A binder for this NUDIX domain-containing protein from Actinomycetes faced a chemically mixed surface. Tryptophan and tyrosine rings lay among acidic side chains, an arginine and stretches of loop backbone. The problem was to cover the nonpolar surfaces while providing for neighbouring polar groups that would otherwise bond to water.

Target sequence: MSELVEHVDEYDRVLGVVERGEAVREGWPHRIATTICRDRAGRILVLRRSETLSQFPGYYDVMVGGAVDVGESYEEAAARELSEELGVRVPVRFMFKFLCREGISPVWFGVHEAVVTEPLVPDPGEIAWQDWLTEAELCEVVDQWLFVPGGREALRRYLQSGSGS

The starting design was an 88-residue minibinder that met the target with two helices.

Starting sequence: SDEDERAASRAFLSLLERTRASLEEELEALSDESEEVERRMRRSSSGDGGDSDSAELRRLAAAMANLEMQLQQLRNQMDRVRRRLASS

The predicted pose of the binder on its target:
Amino acid sequence: MSELVEHVDEYDRVLGVVERGEAVREGWPHRIATTICRDRAGRILVLRRSETLSQFPGYYDVMVGGAVDVGESYEEAAARELSEELGVRVPVRFMFKFLCREGISPVWFGVHEAVVTEPLVPDPGEIAWQDWLTEAELCEVVDQWLFVPGGREALRRYLQSGSGS
Amino acid sequence: SDEDERAASRAFLSLLERTRASLEEELEALSDESEEVERRMRRSSSGDGGDSDSAELRRLAAAMANLEMQLQQLRNQMDRVRRRLASS
């Protein structure tokens, strides 16, 4: 069951506070904070969502994250979600945001980057599988594997902004 | 270099194999859960959870079908990589 979120417009301006379930049903955008994680070798974390999740069970993603809480910034939410889902506390760096209309409802993705230098403690209720892929490996799978809505677009933008990082 | 490319392909195949193993483990777990729900339904002719158990079986069947489809796609990808290694 979702909690309260800030409903935003198509310019990511806050319009009010609503229940997340209502926002999804009504098609009202809300904010999602995400992070693309790198290891020291520059590989990118890829995950597969748990089959028990209500949305997109078993889909792959390069973004770790979740809904931004009322009064929370994108950066605060991104850091919190990394701790909750992966058990790591590392700095996050904002990269870009975009409005995604491809999923079950429109969402604003705030995409961050983190370099993870400590072991992951993945939450099995959220993550069924994860591994570190080189950029070359990720390019081999991005069009083959079933990625969440917005995941391919987020990856594309991230790689362009990083100049092949 | 050609040896670097072959090494990368072998590493990629190893990744695909780990992914396949994970999917097979998940499929087995869902199958076991489905059997448990079926056993529960046989023991209870009138339980107030009958509609709930039927809905759960449908959810499990859909999840298993999705995993089987992903496994087939992954096997096809692995075959392509194996052919690439064999031809080099």
């Amino acid at each position: 069951m979702s909690e309260l979120v800030e409903h935003v417009d198509e310019y990511d301006r806050v319009l009010g506070v609503v229940e997340r379930g209502e926002a999804v049903r009504e098609g009202w955008p809300h904010r999602i904070a995400t992070t693309i994680c790198r290891d020291r070798a520059g590989r990118i974390l890829v995950l597969r969502r748990s089959e028990t999740l209500s949305q997109f069970p078993g889909y792959y993603d390069v973004m770790v994250g979740g809904a931004v809480d009322v009064g929370e910034s994108y950066e605060e939410a991104a850091a919190r979600e990394l701790s909750e889902e992966l058990g790591v506390r590392v700095p996050v760096r904002f990269m870009f945001k975009f409005l995604c209309r491809e999923g079950i409802s429109p969402v604003w993705f705030g995409v961050h980057e983190a370099v993870v230098t400590e072991p992951l403690v993945p939450d099995p209720g959220e993550i069924a599988w994860q591994d570190w892929l080189t950029e070359a490996e990720l390019c081999e799978v991005v069009d083959q594997w079933l990625f969440v809505p917005g995941g391919r677009e987020a990856l594309r933008r991230y790689l362009q902004s990083g100049s092949g990082s | 270099s050609d040896e670097d490319e072959r090494a990368a392909s072998r590493a990629f195949l190893s990744l695909l194999e780990r992914t396949r193993a994970s999917l097979e483990e998940e499929l087995e777990a869902l199958s076991d859960e489905s059997e448990e729900v079926e056993r529960r339904m046989r023991r209870s002719s009138s339980g107030d959870g009958g509609d709930s158990d039927s809905a759960e079986l449908r959810r499990l069947a859909a999840a298993m079908a999705n995993l089987e489809m992903q496994l087939q796609q992954l096997r096809n990808q692995m075959d392509r990589v194996r052919r690439r290694l064999a031809s080099s």

All structures were computed, and each change in binding reflects a model's assessment of the predicted interface, not a measurement. Each trial altered the baseline, meaning the best design up to that point, and all substitutions were in the binder.

## Trial 1: F12Y and R80S

F12Y added a hydroxyl to a ring on the first helix that lay against target E137, E140 and V141. R80S shortened a residue on the second helix that hydrogen-bonded to target Q144. The pair was predicted to be severely damaging. The binder could no longer be placed with confidence, and the loss could not be assigned to either substitution.

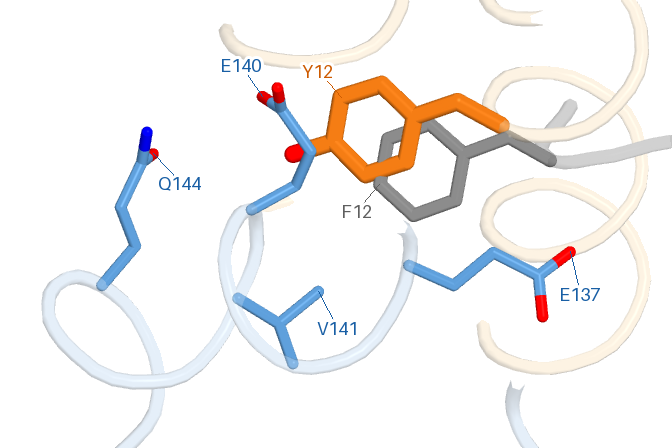
F12Y near target E137, E140, V141 and Q144, with the old side chain gray, the new one orange and target residues blue. These views use one predicted model apiece and draw its polar contacts as dashes; the description keeps to bonds found in a majority of the models.

## Trial 2: E26G

E26G removed a first-helix carboxylate that formed a salt bridge with target R48 but also sat close to target E51. The variant was expected to be a stronger binder and became the baseline. G26 only grazed E51, while binder N66 gained a hydrogen bond to the backbone of target P57. Relief of the repulsion between glutamates, together with that new bond, probably outweighed the lost salt bridge.

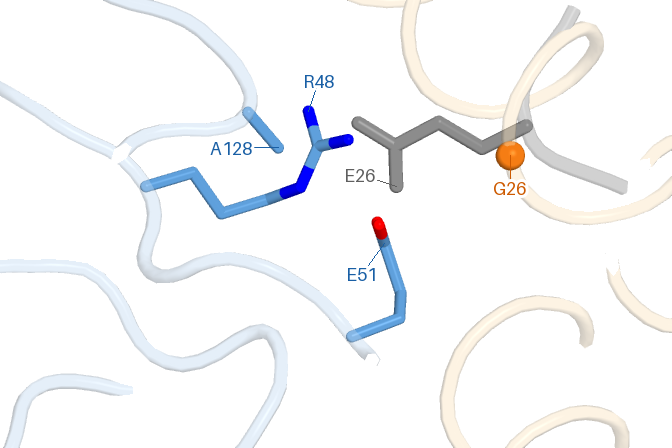
E26G with target R48, E51 and A128.

## Trial 3: A62Y

A62Y placed a large ring on the second helix, where alanine had made no lasting contact with the target. Predicted binding was essentially unchanged, and the substitution was not kept. The tyrosine found no steady partner either, which presumably explained its indifference.

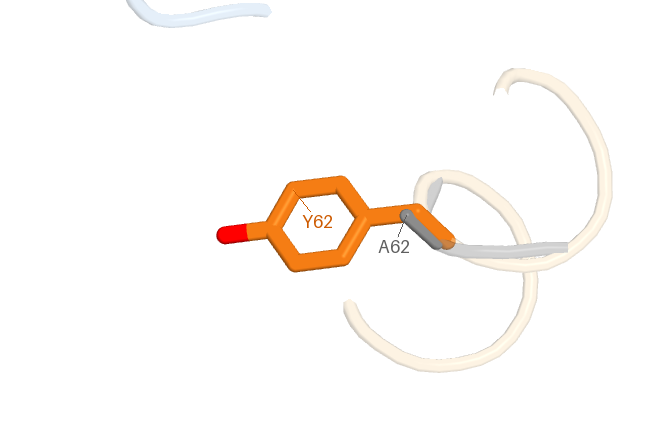
A62Y, with no target residue near enough to be drawn.

## Trial 4: T19M

T19M lengthened a first-helix residue that rested on target W129 and W145. It was predicted to diminish binding sharply, so threonine stayed. Methionine touched both tryptophans and reached target Y60, and new hydrogen bonds appeared along the second helix. However, binder F12 lost contact with target V141, and binder L74 with W145. The longer side chain may have shifted the helices at the expense of their nonpolar packing.

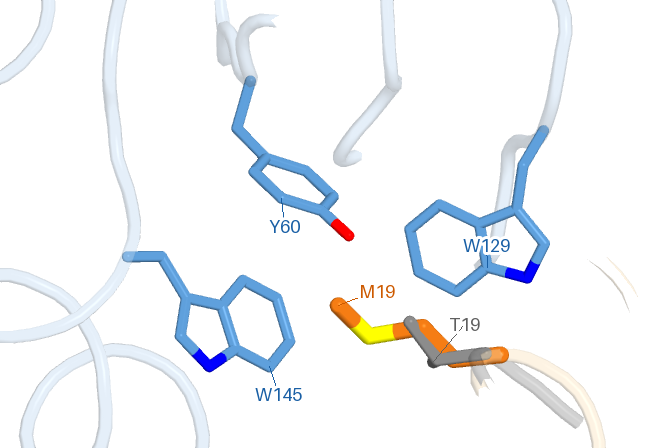
T19M among target Y60, W129 and W145.

## Trial 5: L23N and Q70N

L23N put an amide in place of a first-helix leucine lying against target R48. Q70N shortened a second-helix amide that hydrogen-bonded to the backbone of target G58. Together they were predicted to boost binding greatly, and both joined E26G in the baseline.

Each asparagine preserved the earlier contact and also engaged target Y60, N23 by a hydrogen bond and N70 by packing. Elsewhere in the binder, T19 gained a hydrogen bond to Y60, the S22 backbone gained one to R48, and A63 met target P57. The compact amides plausibly let both helices settle around the tyrosine, although their separate contributions were unknown.

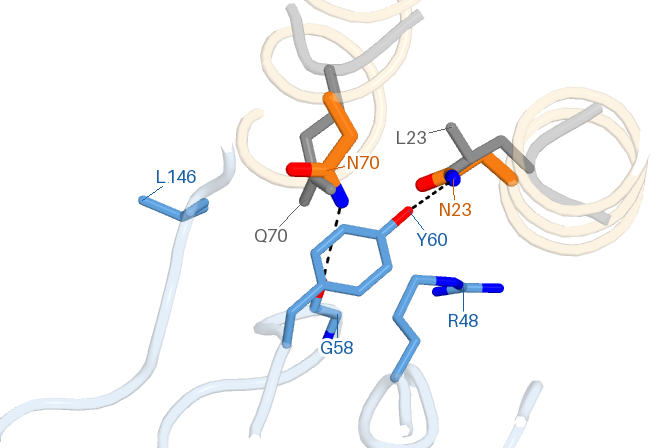
Q70N and L23N with target R48, G58, Y60 and L146.

## Trial 6: S22D and Q73N

S22D introduced a charge at a first-helix serine that touched target W129 and hydrogen-bonded to target R48 through both backbone and side chain. Q73N shortened a second-helix residue that lay against target Q144 and hydrogen-bonded to it. The combination was predicted to be tolerated, with no gain to carry forward. D22 formed a salt bridge with R48 and stayed on W129, while N73 bonded to the Q144 backbone. One set of polar contacts apparently stood in for another.

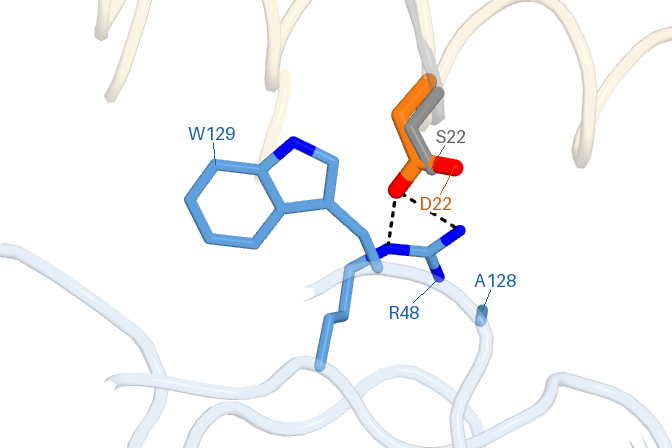
S22D beside target R48, A128 and W129.

## Trial 7: N23D

N23D turned the amide that touched target R48 and hydrogen-bonded to target Y60 into a carboxylate of similar shape. A much weaker binder was expected, and the baseline stood. D23 kept both contacts and even added a salt bridge with R48, but binder T19 now touched Y60 without hydrogen-bonding to it. Aspartate lacks the amide's donor and is costly to strip of water, so it may have upset the network around the tyrosine.

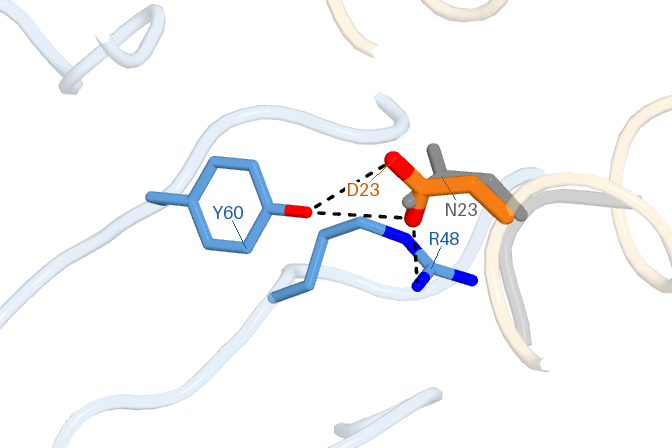
N23D with target R48 and Y60.

## Trial 8: F12V and A63V

F12V removed the ring lying across target E137, E140 and V141, while A63V enlarged the second-helix alanine against target P57. The pair was predicted to be very harmful and was dropped. No reliable binding arrangement emerged. Lost coverage at position 12, crowding at position 63, or both could have been responsible.

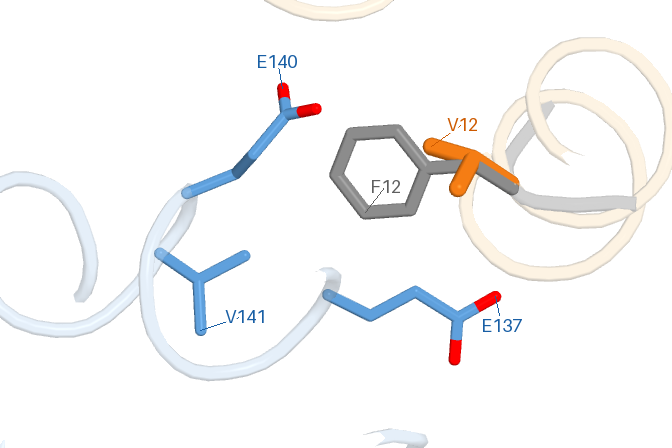
F12V laid onto the earlier design's pose, with target E137, E140 and V141.

## Trial 9: S22D and Q77F

S22D again replaced the serine contacting target R48 and W129. Q77F replaced a second-helix glutamine that hydrogen-bonded to target W145 and the backbone of target E140. This variant was expected to be a weaker binder and was not retained.

D22 paired with R48 as before, and F77 lay against target E140, V141 and Q144. Binder T19 lost its hydrogen bond to target Y60, and binder Q73 its packing on Q144. The ring's contacts may have been a poor exchange for the glutamine's hydrogen bonds, though Q77F was not tested alone.

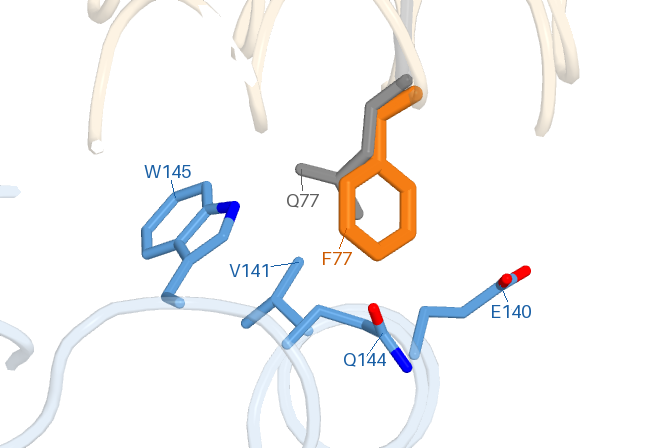
Q77F with target E140, V141, Q144 and W145.

## Trial 10: S22D

S22D was now made alone, at the serine that bonded to target R48 and touched target W129. It was predicted to diminish binding greatly, leaving the baseline as it was. The binder adopted a different pose, in which D22 had no persistent target contact. The contacts did not explain why the same aspartate had paired with R48 alongside Q73N or Q77F. Its effect seemed to depend on the surrounding sequence.

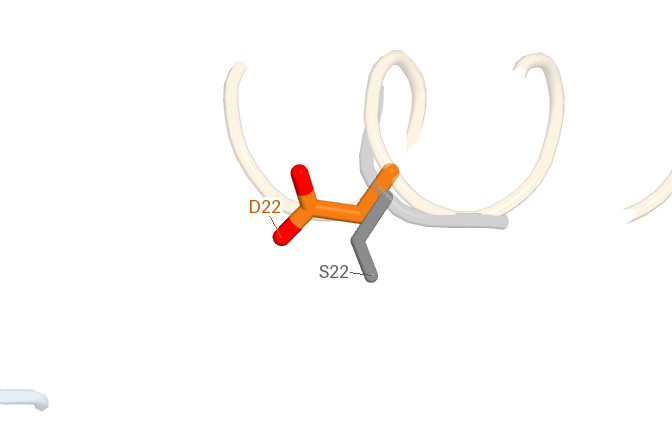
S22D with the old binder laid onto the variant's pose and no target residue close enough to draw.

## Trial 11: S22W

S22W put an indole where the small serine had met target R48 and W129. The change was predicted to be highly damaging and was discarded. The complex could not be modelled confidently. The ring was probably too large for the space, and it also removed the hydroxyl that bonded to the arginine.

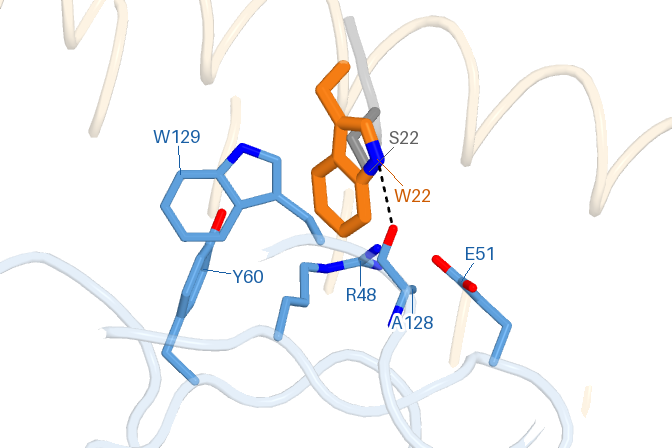
S22W with target R48, E51, Y60, A128 and W129.

## Trial 12: L15W and L30F

Two first-helix leucines became aromatic: L15W at the contact with target L133 and W145, and L30F at the contact with target E51. The result was expected to be a far weaker binder, so both leucines stayed. In an altered pose, W15 lay against target F56, Y59, G103 and P149 and bonded to the backbone of target E102, while F30 had no steady partner. One or both rings may have been too bulky for the original fit.

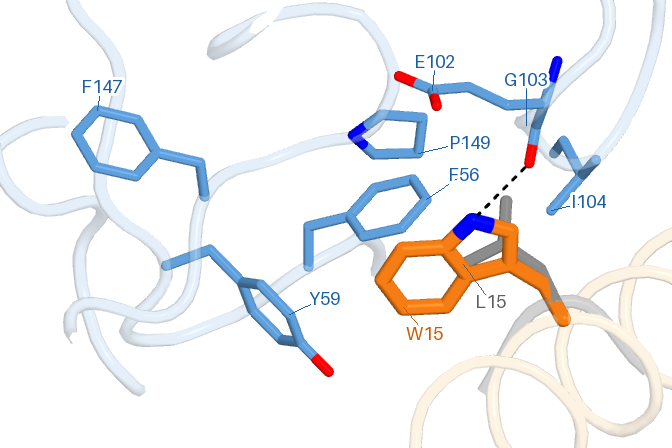
L15W with the old binder laid onto the variant's pose, showing target residues including F56, Y59, E102, G103 and P149.

## Trial 13: S22T

S22T added a methyl group to the serine engaged with target R48 and W129. It was predicted to be harmless but no improvement, and serine was kept. Threonine reproduced the hydrogen bonds to R48 and the packing on W129, suggesting that a small hydroxyl-bearing residue suited the position.

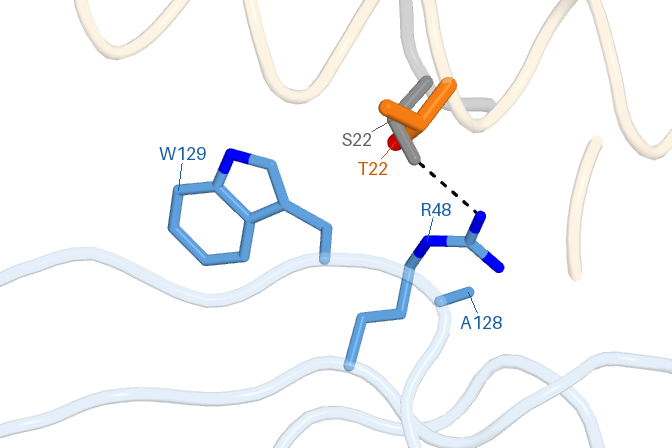
S22T beside target R48, A128 and W129.

## Trial 14: A11L

A11L enlarged a first-helix alanine that only brushed target E137. The substitution was predicted to be strongly harmful and was not adopted. With no dependable pose, the cause remained uncertain, although leucine may have lacked room beside the glutamate.

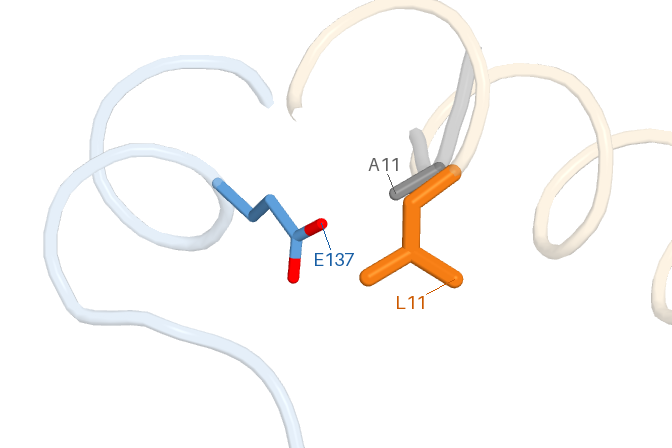
A11L laid onto the earlier design's pose, next to target E137.

## Trial 15: L16N

L16N made a first-helix residue polar where leucine had lightly touched target W145. It was predicted to diminish binding steeply, and leucine remained. The binder's placement became uncertain. So slight a contact hardly explained the loss; leucine may also have supported the binder's own fold, as it favors helices much more than asparagine does.

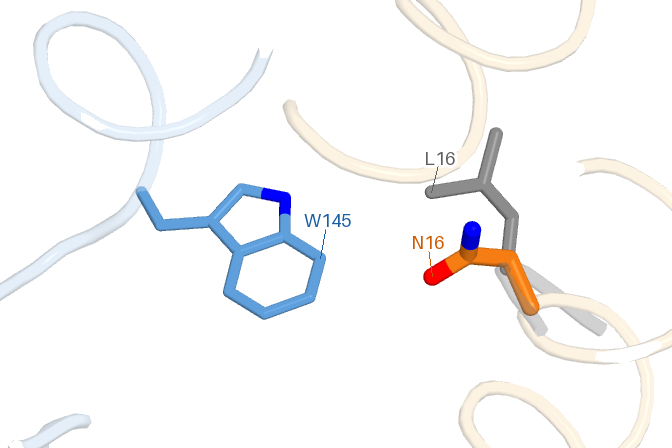
L16N laid onto the earlier design's pose, next to target W145.

## Trial 16: N66V and M69E

On the second helix, N66V removed an amide that bonded to the backbone of target P57 and lay against target Y59 and L146. M69E put a charge in place of a methionine also touching L146. The pair was predicted to be very damaging and was set aside. The binder moved, leaving V66 against target Q144 and E69 without a stable contact. Either the lost backbone bond or a carboxylate facing leucine could have disfavored the earlier pose.

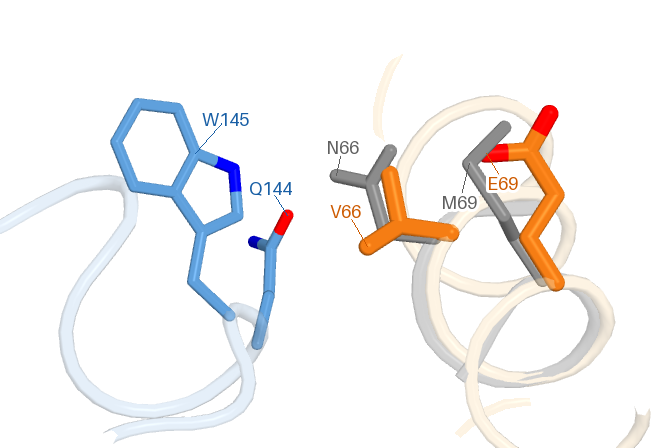
N66V and M69E with the old binder laid onto the variant's pose, near target Q144 and W145.

## Trial 17: F12L

F12L exchanged the ring on target E137, E140 and V141 for an aliphatic side chain. It was predicted to be tolerated, with binding about level, and the baseline kept phenylalanine. L12 touched only E140, but target Q144 gained packing from binder Q77 and a hydrogen bond from binder R80. These may have offset the smaller footprint, and an aromatic ring did not appear essential.

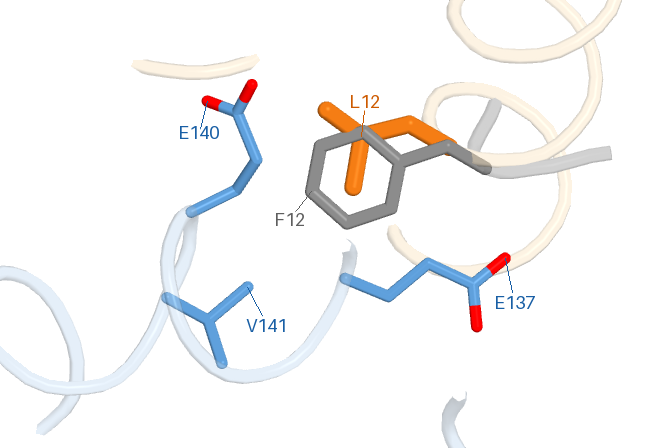
F12L with target E137, E140 and V141.

## Trial 18: A63F

A63F placed a phenyl ring on the alanine that met target P57. A much weaker binder was expected, and alanine was retained. F63 still lay against P57, so the contacts offered no clear explanation. The added bulk may have hindered the helix's close approach to the loop.

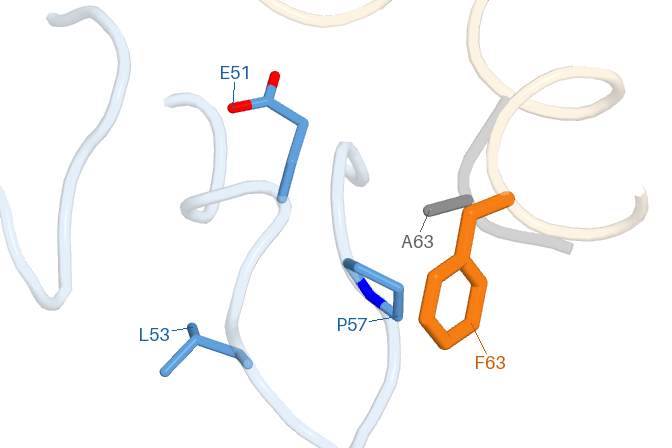
A63F with target E51, L53 and P57.

## The final design and the demands of the site

The best design was that of trial 5, carrying L23N, E26G and Q70N. It was expected to be a far stronger binder than the starting design, and its interface was predicted with confidence.

Final sequence: SDEDERAASRAFLSLLERTRASNEEGLEALSDESEEVERRMRRSSSGDGGDSDSAELRRLAAAMANLEMNLQQLRNQMDRVRRRLASS

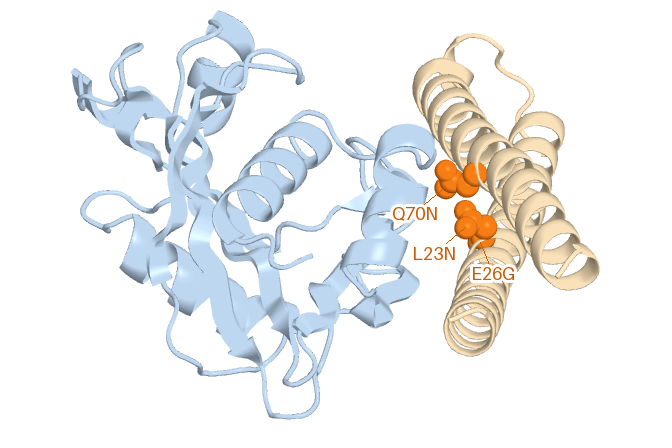
The whole final complex, with the target pale blue, the binder pale orange and side chains that differ from the start as orange spheres.

The predictions favored compact, neutral polar residues around target R48 and Y60: threonine at binder position 19, serine or threonine at 22, and asparagines at 23 and 70. Glycine was preferred to glutamate at 26, near target E51. Along the second helix, the amides of N66, N70 and Q77 bonded to the target backbone at P57, G58 and E140, respectively.

Nonpolar binder residues flanked this network, with phenylalanine or leucine at 12 against the target helix, L15 and L74 on target W145, and M69 on target L146. Binder R18 and R84 formed salt bridges with target D131 and E140, though neither was varied.

The predictions argued against large side chains at binder positions 11, 19, 22 and 63, and against replacing L16 with asparagine. Aspartate was disfavored at 23 and unreliable at 22, despite the nearby arginine. Overall, they favored a close fit and neutral hydrogen bonds at the centre of the site over added bulk or charge.